# A nanobody against a Bradyrhizobium cold shock protein

A loop lysine stands out on this CspA family cold shock protein from Bradyrhizobium. It offers a binder a positive charge, a long aliphatic stem and backbone groups for hydrogen bonding, and the starting nanobody (VHH) gathers its CDR3 around it.

Target sequence: MLEGTIKTYHGDRAFGFIRPDSGDTDVFFHLKSFSPGVTPEAGTRVCFNLAPDQRSGKRQAVSVRVVANVHSAPVLTRYVRSPRLPR

Starting nanobody: QVQLQESGGGLVQAGGSLRLSCAASGYTSSIIIMAWYRQAPGKEREFVAAIYSDGSTFYADSVKGRFTISRDNAKNTVYLQMNSLKPEDTAVYYCAADTDYYNPNYEYWGQGTQVTVSS

Folding the sequences together gives this model.
């Protein structure tokens, strides 16, 4: 599966775009290809496949679902227990 | 800025053949896909065939085996060879082009050329 981040979602027309991690151009998806019971939101991390679109001859995202952030670049851990900085 | 100009439309008898051309001009180096659509009177515009810059093709089921899309990269021209034509192929045929693999809405469109298939 490919991974990306939802860039936009147009709820009135039930479609949106995913920015793939590959750096490729934004990928179209329709709500019906998105996980049931979850509303797409900009900034959400997703995984998806690509499939041919019979209406355009292009490819679009299918089987889109929300994922945990397991494929991100290494995350720096910060100490948050107490401030260490002087005033 | 891309301009598309179709040619080759006309009147043809059922069972006959016709070849459409679409010449692209302007800033064409970023075009990665070109396609043919058609629209019959009173109907929605429908996809016919597409060709990618790498030469791969995709066809609507209604035209598979009868129509062939091809491209001459040196001329920035796409062709649609239409064989075994049927009256239901009667439509205005539009050329489309895009710089984007994934957006289903093509950015550039030609003016269309009429194809009429008589029985």

The structures and binding outcomes here are all predictions, with no laboratory measurement behind them. Numbering runs sequentially along each chain and follows no antibody scheme.

The lysine is target Lys58. At the start, binder Asp98 forms a salt bridge with it, Ile33 and Tyr106 lie against it, and Asp100 and Asn103 hydrogen-bond to it through their backbones. Binder Tyr37, Phe47, Tyr52 and Phe58 meet the stretch of loop just before it. Each step mutates the parent, meaning the best design so far, and is compared with that parent.

## CDR3 and CDR2 around the lysine loop

Step 1 makes Y102R in CDR3, and the variant is predicted to bind more tightly. Binder Tyr102 rests against target Asp26, whereas the arginine lies against Phe17 on a target strand. A long cationic side chain can suit an aromatic face, which may explain the gain. Y102R is carried forward.

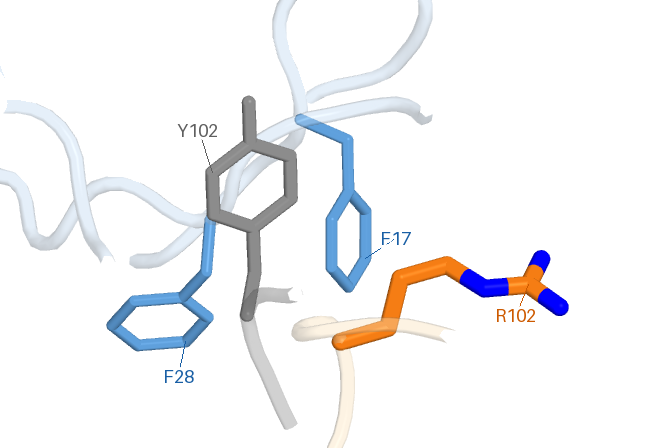
Y102R near target Phe17 and Phe28, with the old binder laid onto the new pose, the old side chain gray, the new one orange and target residues blue. These views use one predicted model apiece and draw its polar contacts as dashes; only those that persist from model to model count as bonds in the text.

With Y106E in step 2, the modelled interaction gets much weaker. This CDR3 tyrosine hydrogen-bonds to the backbone of target Ser56 and leans on Ser56 and Lys58. Glutamate might seem a good partner for a lysine, but the variant cannot be placed reliably, suggesting that charge is no substitute for the phenol ring.

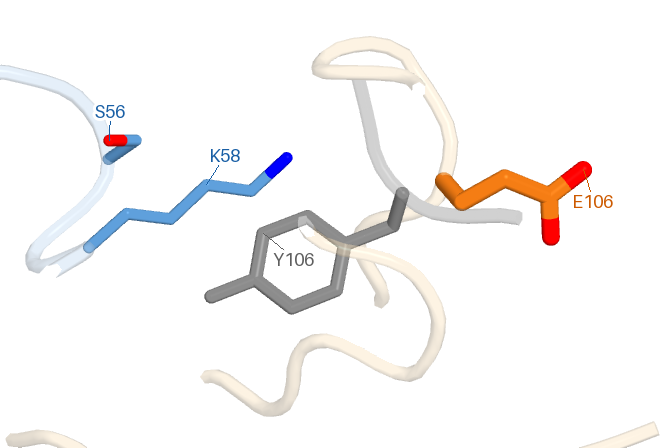
Y106E beside target Ser56 and Lys58.

Step 3, S56G in the binder's CDR2, is expected to give a stronger binder. The serine hydrogen-bonds to target Arg59, which the glycine only grazes. The contacts do not explain the improvement, though glycine may let the CDR2 turn relax. S56G joins Y102R in the parent.

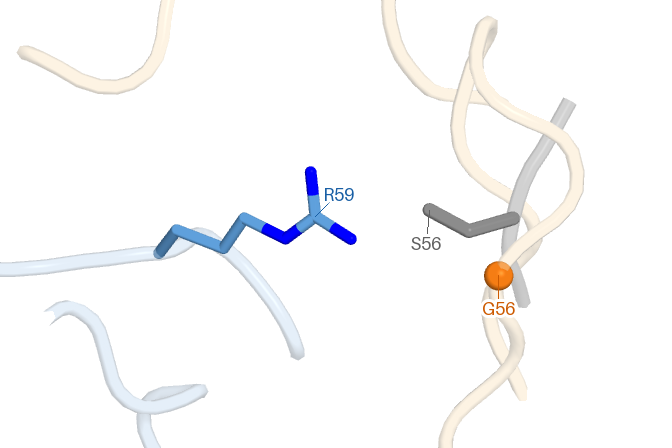
Binder mutation S56G next to target Arg59.

Step 4 introduces D54S, also in CDR2, and predicted binding is much weaker. Binder Asp54 forms a salt bridge with target Arg59; the neutral serine hardly reaches that residue, and binder Tyr101 loses its contact with it too. In this pose, the charge pair probably holds the arginine in place.

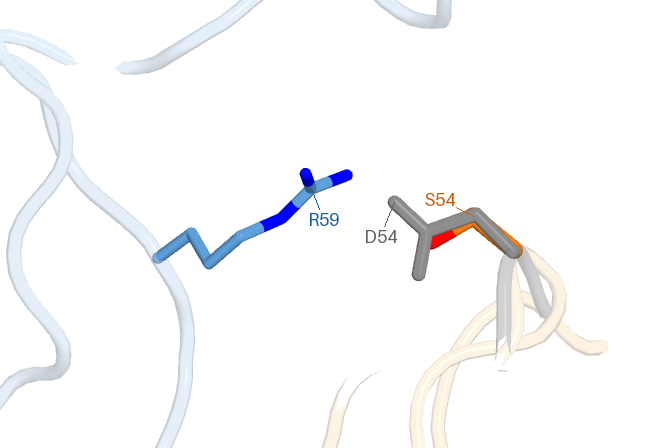
D54S near target Arg59, with the old binder laid onto the new pose.

Step 5 combines D54S+F58L+Y101F, and this variant is expected to be a much weaker binder. In the parent, Asp54 pairs with target Arg59, Phe58 covers target Pro52, Gln54 and Gly57, and Tyr101 meets target Thr25, Lys58 and Arg59. The variant has no dependable pose, so the loss cannot be divided among the mutations.

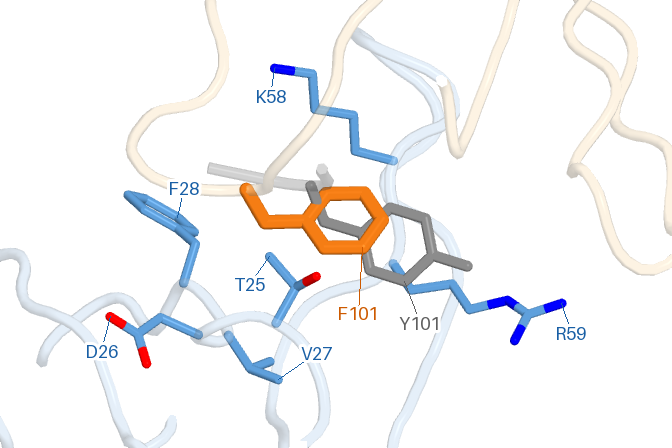
Y101F among target Thr25, Asp26, Val27, Phe28, Lys58 and Arg59.

Step 6 takes F58L alone, which is predicted to bind more weakly. At this CDR2 position, leucine keeps contact with target Pro52 and Gly57 but loses Gln54. A flat ring seems to cover this stretch of loop better than a smaller, branched side chain.

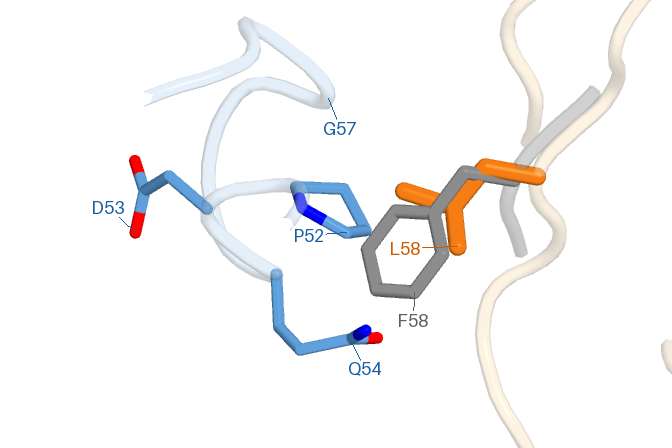
F58L against target Pro52, Asp53, Gln54 and Gly57.

The modelled interaction gets far weaker in step 7, with D98Y in CDR3. Binder Asp98 both touches target Lys58 and pairs with its charge, while the tyrosine variant finds no convincing placement. Lost charge and added bulk could each contribute.

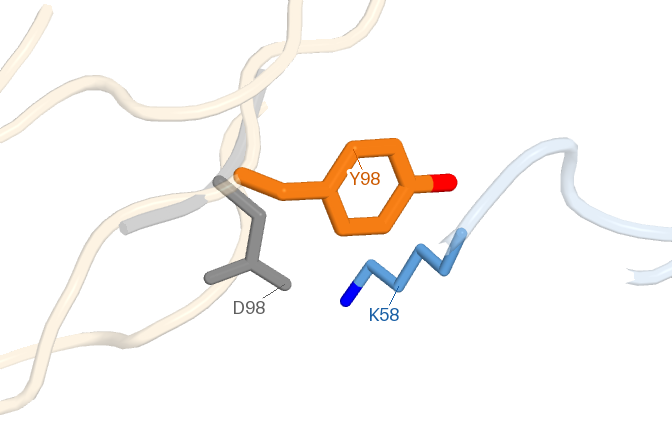
D98Y at target Lys58, with the variant laid onto the earlier design's pose.

Step 8 makes F58S and is expected to yield a weaker binder. Serine retains only target Pro52, giving up Gln54 and Gly57. Both a hydrophobic and a polar replacement fall short, which points to the reach of the phenyl ring as the useful feature.

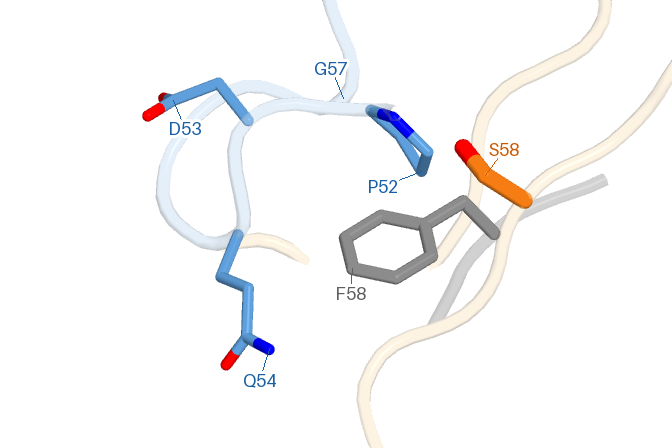
F58S alongside target Pro52, Asp53, Gln54 and Gly57.

In step 9, the Y106S variant is predicted to bind much more weakly. Serine keeps a hydroxyl but is probably too short to reach the target Ser56 backbone or flank Lys58, and no trustworthy pose emerges. As with glutamate, removing the ring appears costly.

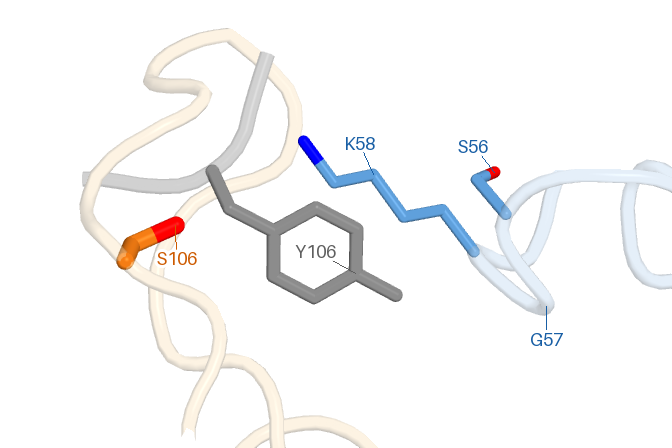
Y106S near target Ser56, Gly57 and Lys58.

Step 10 enlarges a CDR3 ring with Y101W, and the modelled interaction gets weaker. Tryptophan keeps the tyrosine's contacts with target Thr25 and Lys58 but trades Arg59 for Val27. The larger indole may fit less well beside the loop. The parent remains Y102R+S56G.

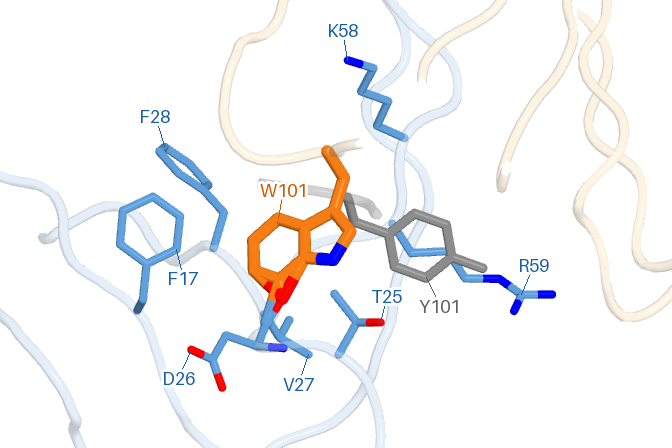
Y101W with target Phe17, Thr25, Val27, Lys58 and Arg59 among the residues drawn.

## Between the loop and the strand face

Step 11 applies D54S+Y101F+P104E, and the variant is predicted to bind much more tightly. The pose shifts. Where binder Asp54 pairs with target Arg59, Ser54 instead lies against target Phe17 and Asp26, hydrogen-bonds to Asp26, and bonds through its backbone to Lys7. Binder Phe101 leaves target Thr25, keeps Lys58 and Arg59, and adds Phe17, Phe28 and Gln60, with a backbone hydrogen bond to the last. Binder Glu104 meets target Gln54, whereas the proline only skims Ser56 and Lys58.

CDR1 also engages further: binder Ser30 bonds through its backbone to target Arg13, and Ile32 settles against target Phe15 and Phe28. Binder Tyr37, Tyr52 and Phe58 lose their respective contacts with target Arg55, Arg59 and Pro52. Plausibly, a ring without a hydroxyl suits the aromatic patch, and serine sits beside target Asp26 more easily than aspartate would. D54S and Y101F both appear in earlier losses, so context matters and the credit belongs to the combination. All three mutations enter the parent.

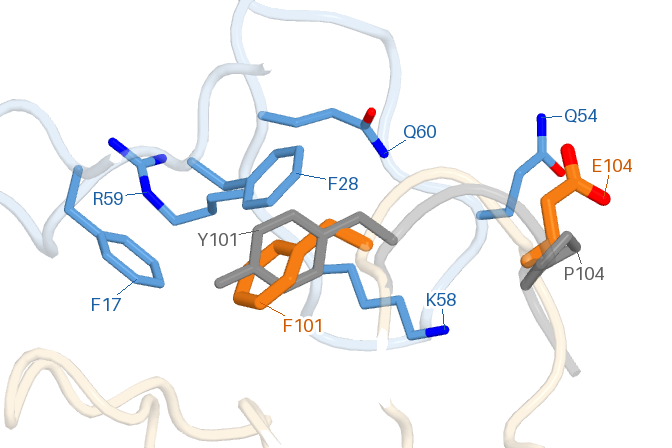
Y101F and P104E with target Phe17, Phe28, Gln54, Lys58, Arg59 and Gln60, the old binder laid onto the new pose.

Step 12, S54G+F58S+R102D, is expected to produce a far weaker binder. Gly54 scarcely reaches target Lys7, Phe17 and Asp26. Ser58 replaces the ring's packing with a hydrogen bond to the target Gly57 backbone, and Asp102 leaves target Phe28 and His30 for a salt bridge with Lys32. Binder Tyr52 changes partners, and Phe101 loses target Phe17. The new polar bonds apparently cannot compensate, though no single mutation can be blamed.

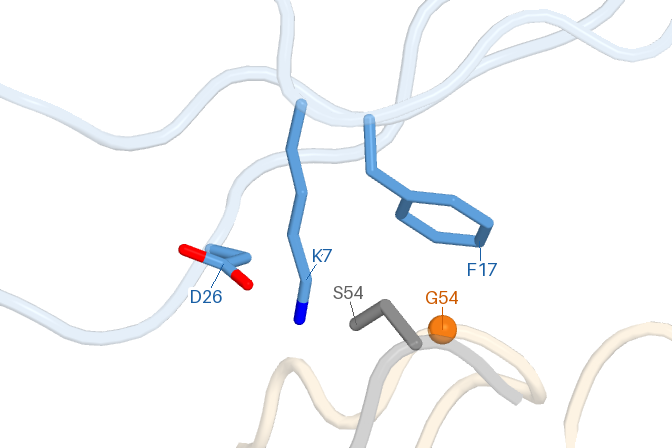
S54G beside target Lys7, Phe17 and Asp26.

With F101L in step 13, the modelled interaction gets much weaker. Binder Phe101 bridges target Phe17 and Phe28 and the loop from Lys58 to Gln60, and the leucine variant cannot be positioned with confidence. Hydrophobicity alone seems insufficient without the ring's size and shape.

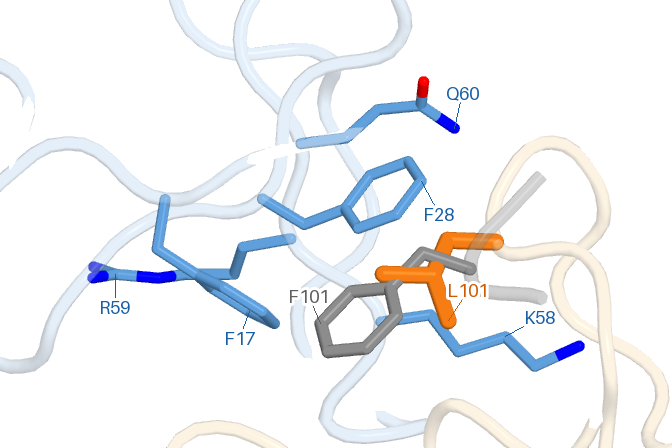
F101L among target Phe17, Phe28, Lys58, Arg59 and Gln60.

Step 14 brings F58Y+D100G+E104S, a variant predicted to bind far more weakly. Tyr58 keeps target Gly57 but exchanges Thr25 and Arg59 for Pro52 and Gln54. Gly100 loses the backbone bond to target Lys58, and Ser104 lets go of target Gln54. Binder Phe101 also loses target Phe17 and Arg59, and Arg102 loses target Phe28. This resembles a partial return to the earlier pose, with no one cause isolated.

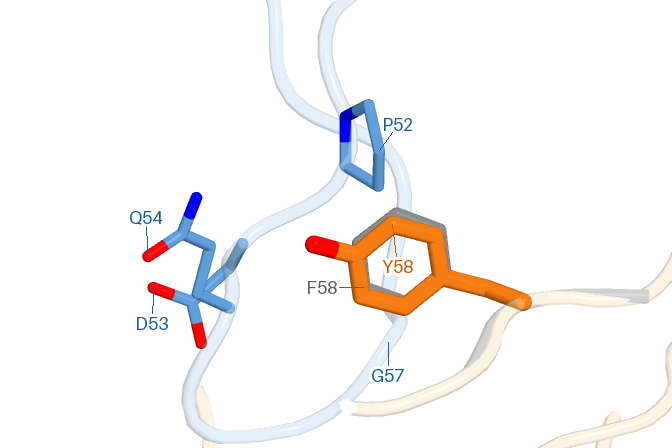
F58Y near target Pro52, Asp53, Gln54 and Gly57, with the old binder laid onto the new pose.

D100S alone, in step 15, makes the modelled interaction much weaker. The backbone hydrogen bond to target Lys58 survives, yet the pose shifts: CDR1 loses target Arg13, Phe15 and Phe28, while earlier contacts with target Arg55, Arg59 and Pro52 return. The local contact does not explain this; perhaps the aspartate helps shape CDR3.

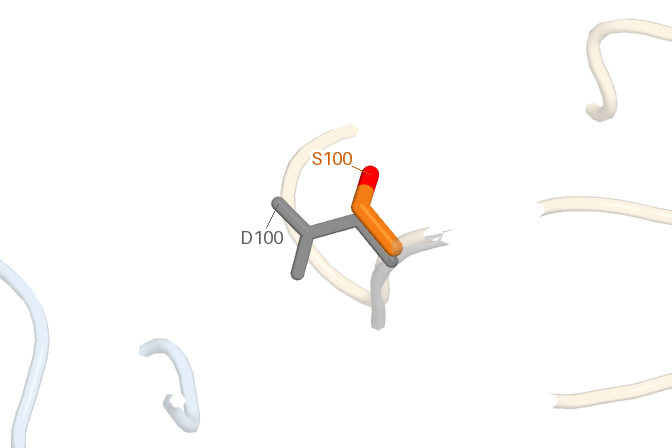
D100S with the old binder laid onto the new pose and no target residue close enough to draw.

Step 16 shortens a CDR3 side chain with R102T, and the result is expected to be a weaker binder. Arg102 lies against target Phe28 and His30, whereas threonine merely brushes Gln60. Arginine's length and flat cationic tip probably suit these rings.

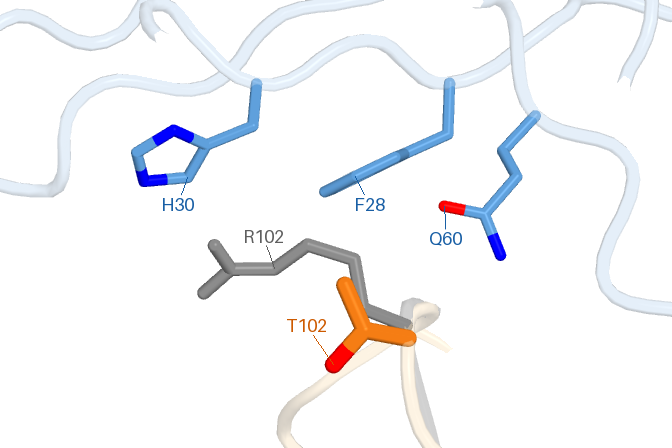
R102T near target Phe28, His30 and Gln60.

## The rim of the interface

Step 17 places S30D in CDR1, and predicted binding is about unchanged. Aspartate keeps the backbone bond to target Arg13 and adds packing and a salt bridge there, while binder Arg102 comes close to the like charge of target Lys32. That repulsion, or the cost of desolvating the new pair, may offset any gain. The parent keeps Ser30.

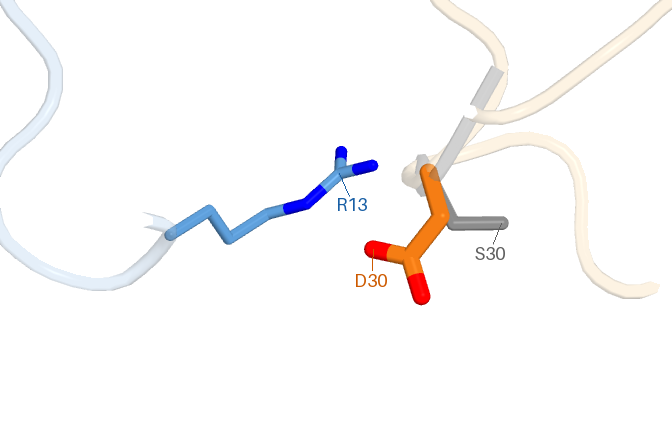
S30D next to target Arg13.

The E104F variant of step 18 is predicted to bind much more weakly. This CDR3 position moves from target Gln54 to Asp53, binder Asp100 loses its backbone bond to target Lys58, and binder Tyr37 regains its bond to target Arg55. A bulky hydrophobic ring may unsettle CDR3 along this polar loop.

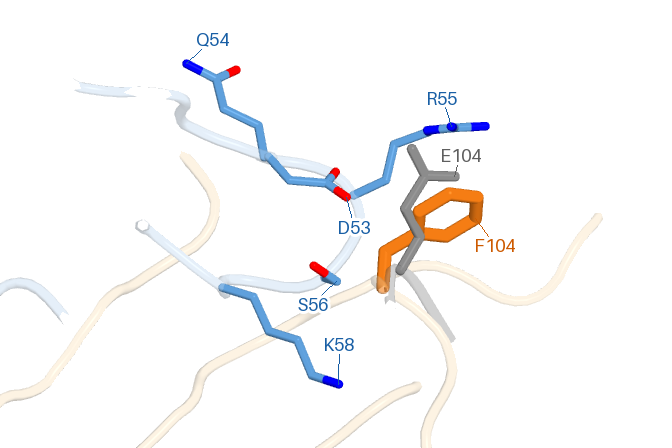
E104F along target Asp53, Gln54, Arg55, Ser56 and Lys58.

Step 19 makes T57V in CDR2, and the modelled interaction holds roughly steady. The hydrogen bond to target Thr25 uses the binder's backbone, so valine preserves it, although binder Glu104 loses contact with target Gln54. The threonine hydroxyl appears dispensable, but the mutation is not carried forward.

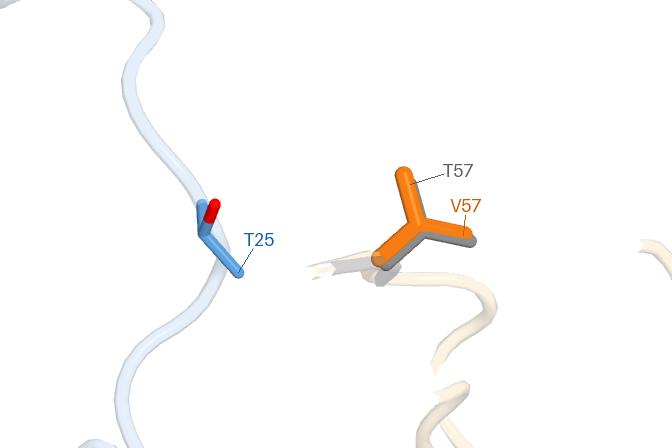
T57V beside target Thr25.

## The whole interface

The best design comes from step 11 and carries D54S+S56G+Y101F+Y102R+P104E. It is predicted to bind much more tightly than the starting nanobody, and its interface is modelled with confidence.

Final nanobody: QVQLQESGGGLVQAGGSLRLSCAASGYTSSIIIMAWYRQAPGKEREFVAAIYSSGGTFYADSVKGRFTISRDNAKNTVYLQMNSLKPEDTAVYYCAADTDFRNENYEYWGQGTQVTVSS

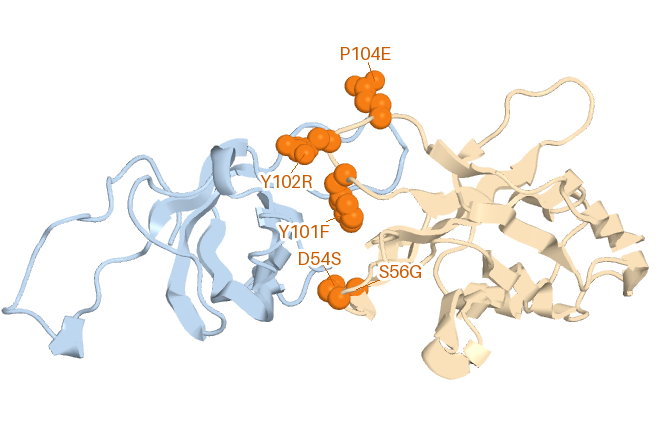
The final complex, with the target pale blue, the binder pale orange and side chains that differ from the start as orange spheres.

The predictions favor a binder that holds the target's Lys58 loop while covering the neighboring aromatic strands. At the loop, they favor binder Asp98 for the salt bridge, Tyr106 for its ring and hydrogen bond, and Phe58 for broad packing. On the strands, they favor binder Phe101 against target Phe17 and Phe28, Arg102 against target Phe28 and His30, and Ile32 against target Phe15 and Phe28.

This arrangement comes with a small polar Ser54, a flexible Gly56, and acidic Asp100 and Glu104 in the binder. Ser54 is favored only in the company of Phe101 and Glu104, and Asp100 matters even though its bond to the target uses the backbone.

The predictions argue against removing the binder's rings at 58, 101 or 106, placing bulky aromatics at 98 or 104, or shortening Arg102. An added salt bridge at the rim brings no clear predicted gain, so each mutation is best judged by whether both the loop and the aromatic face stay engaged.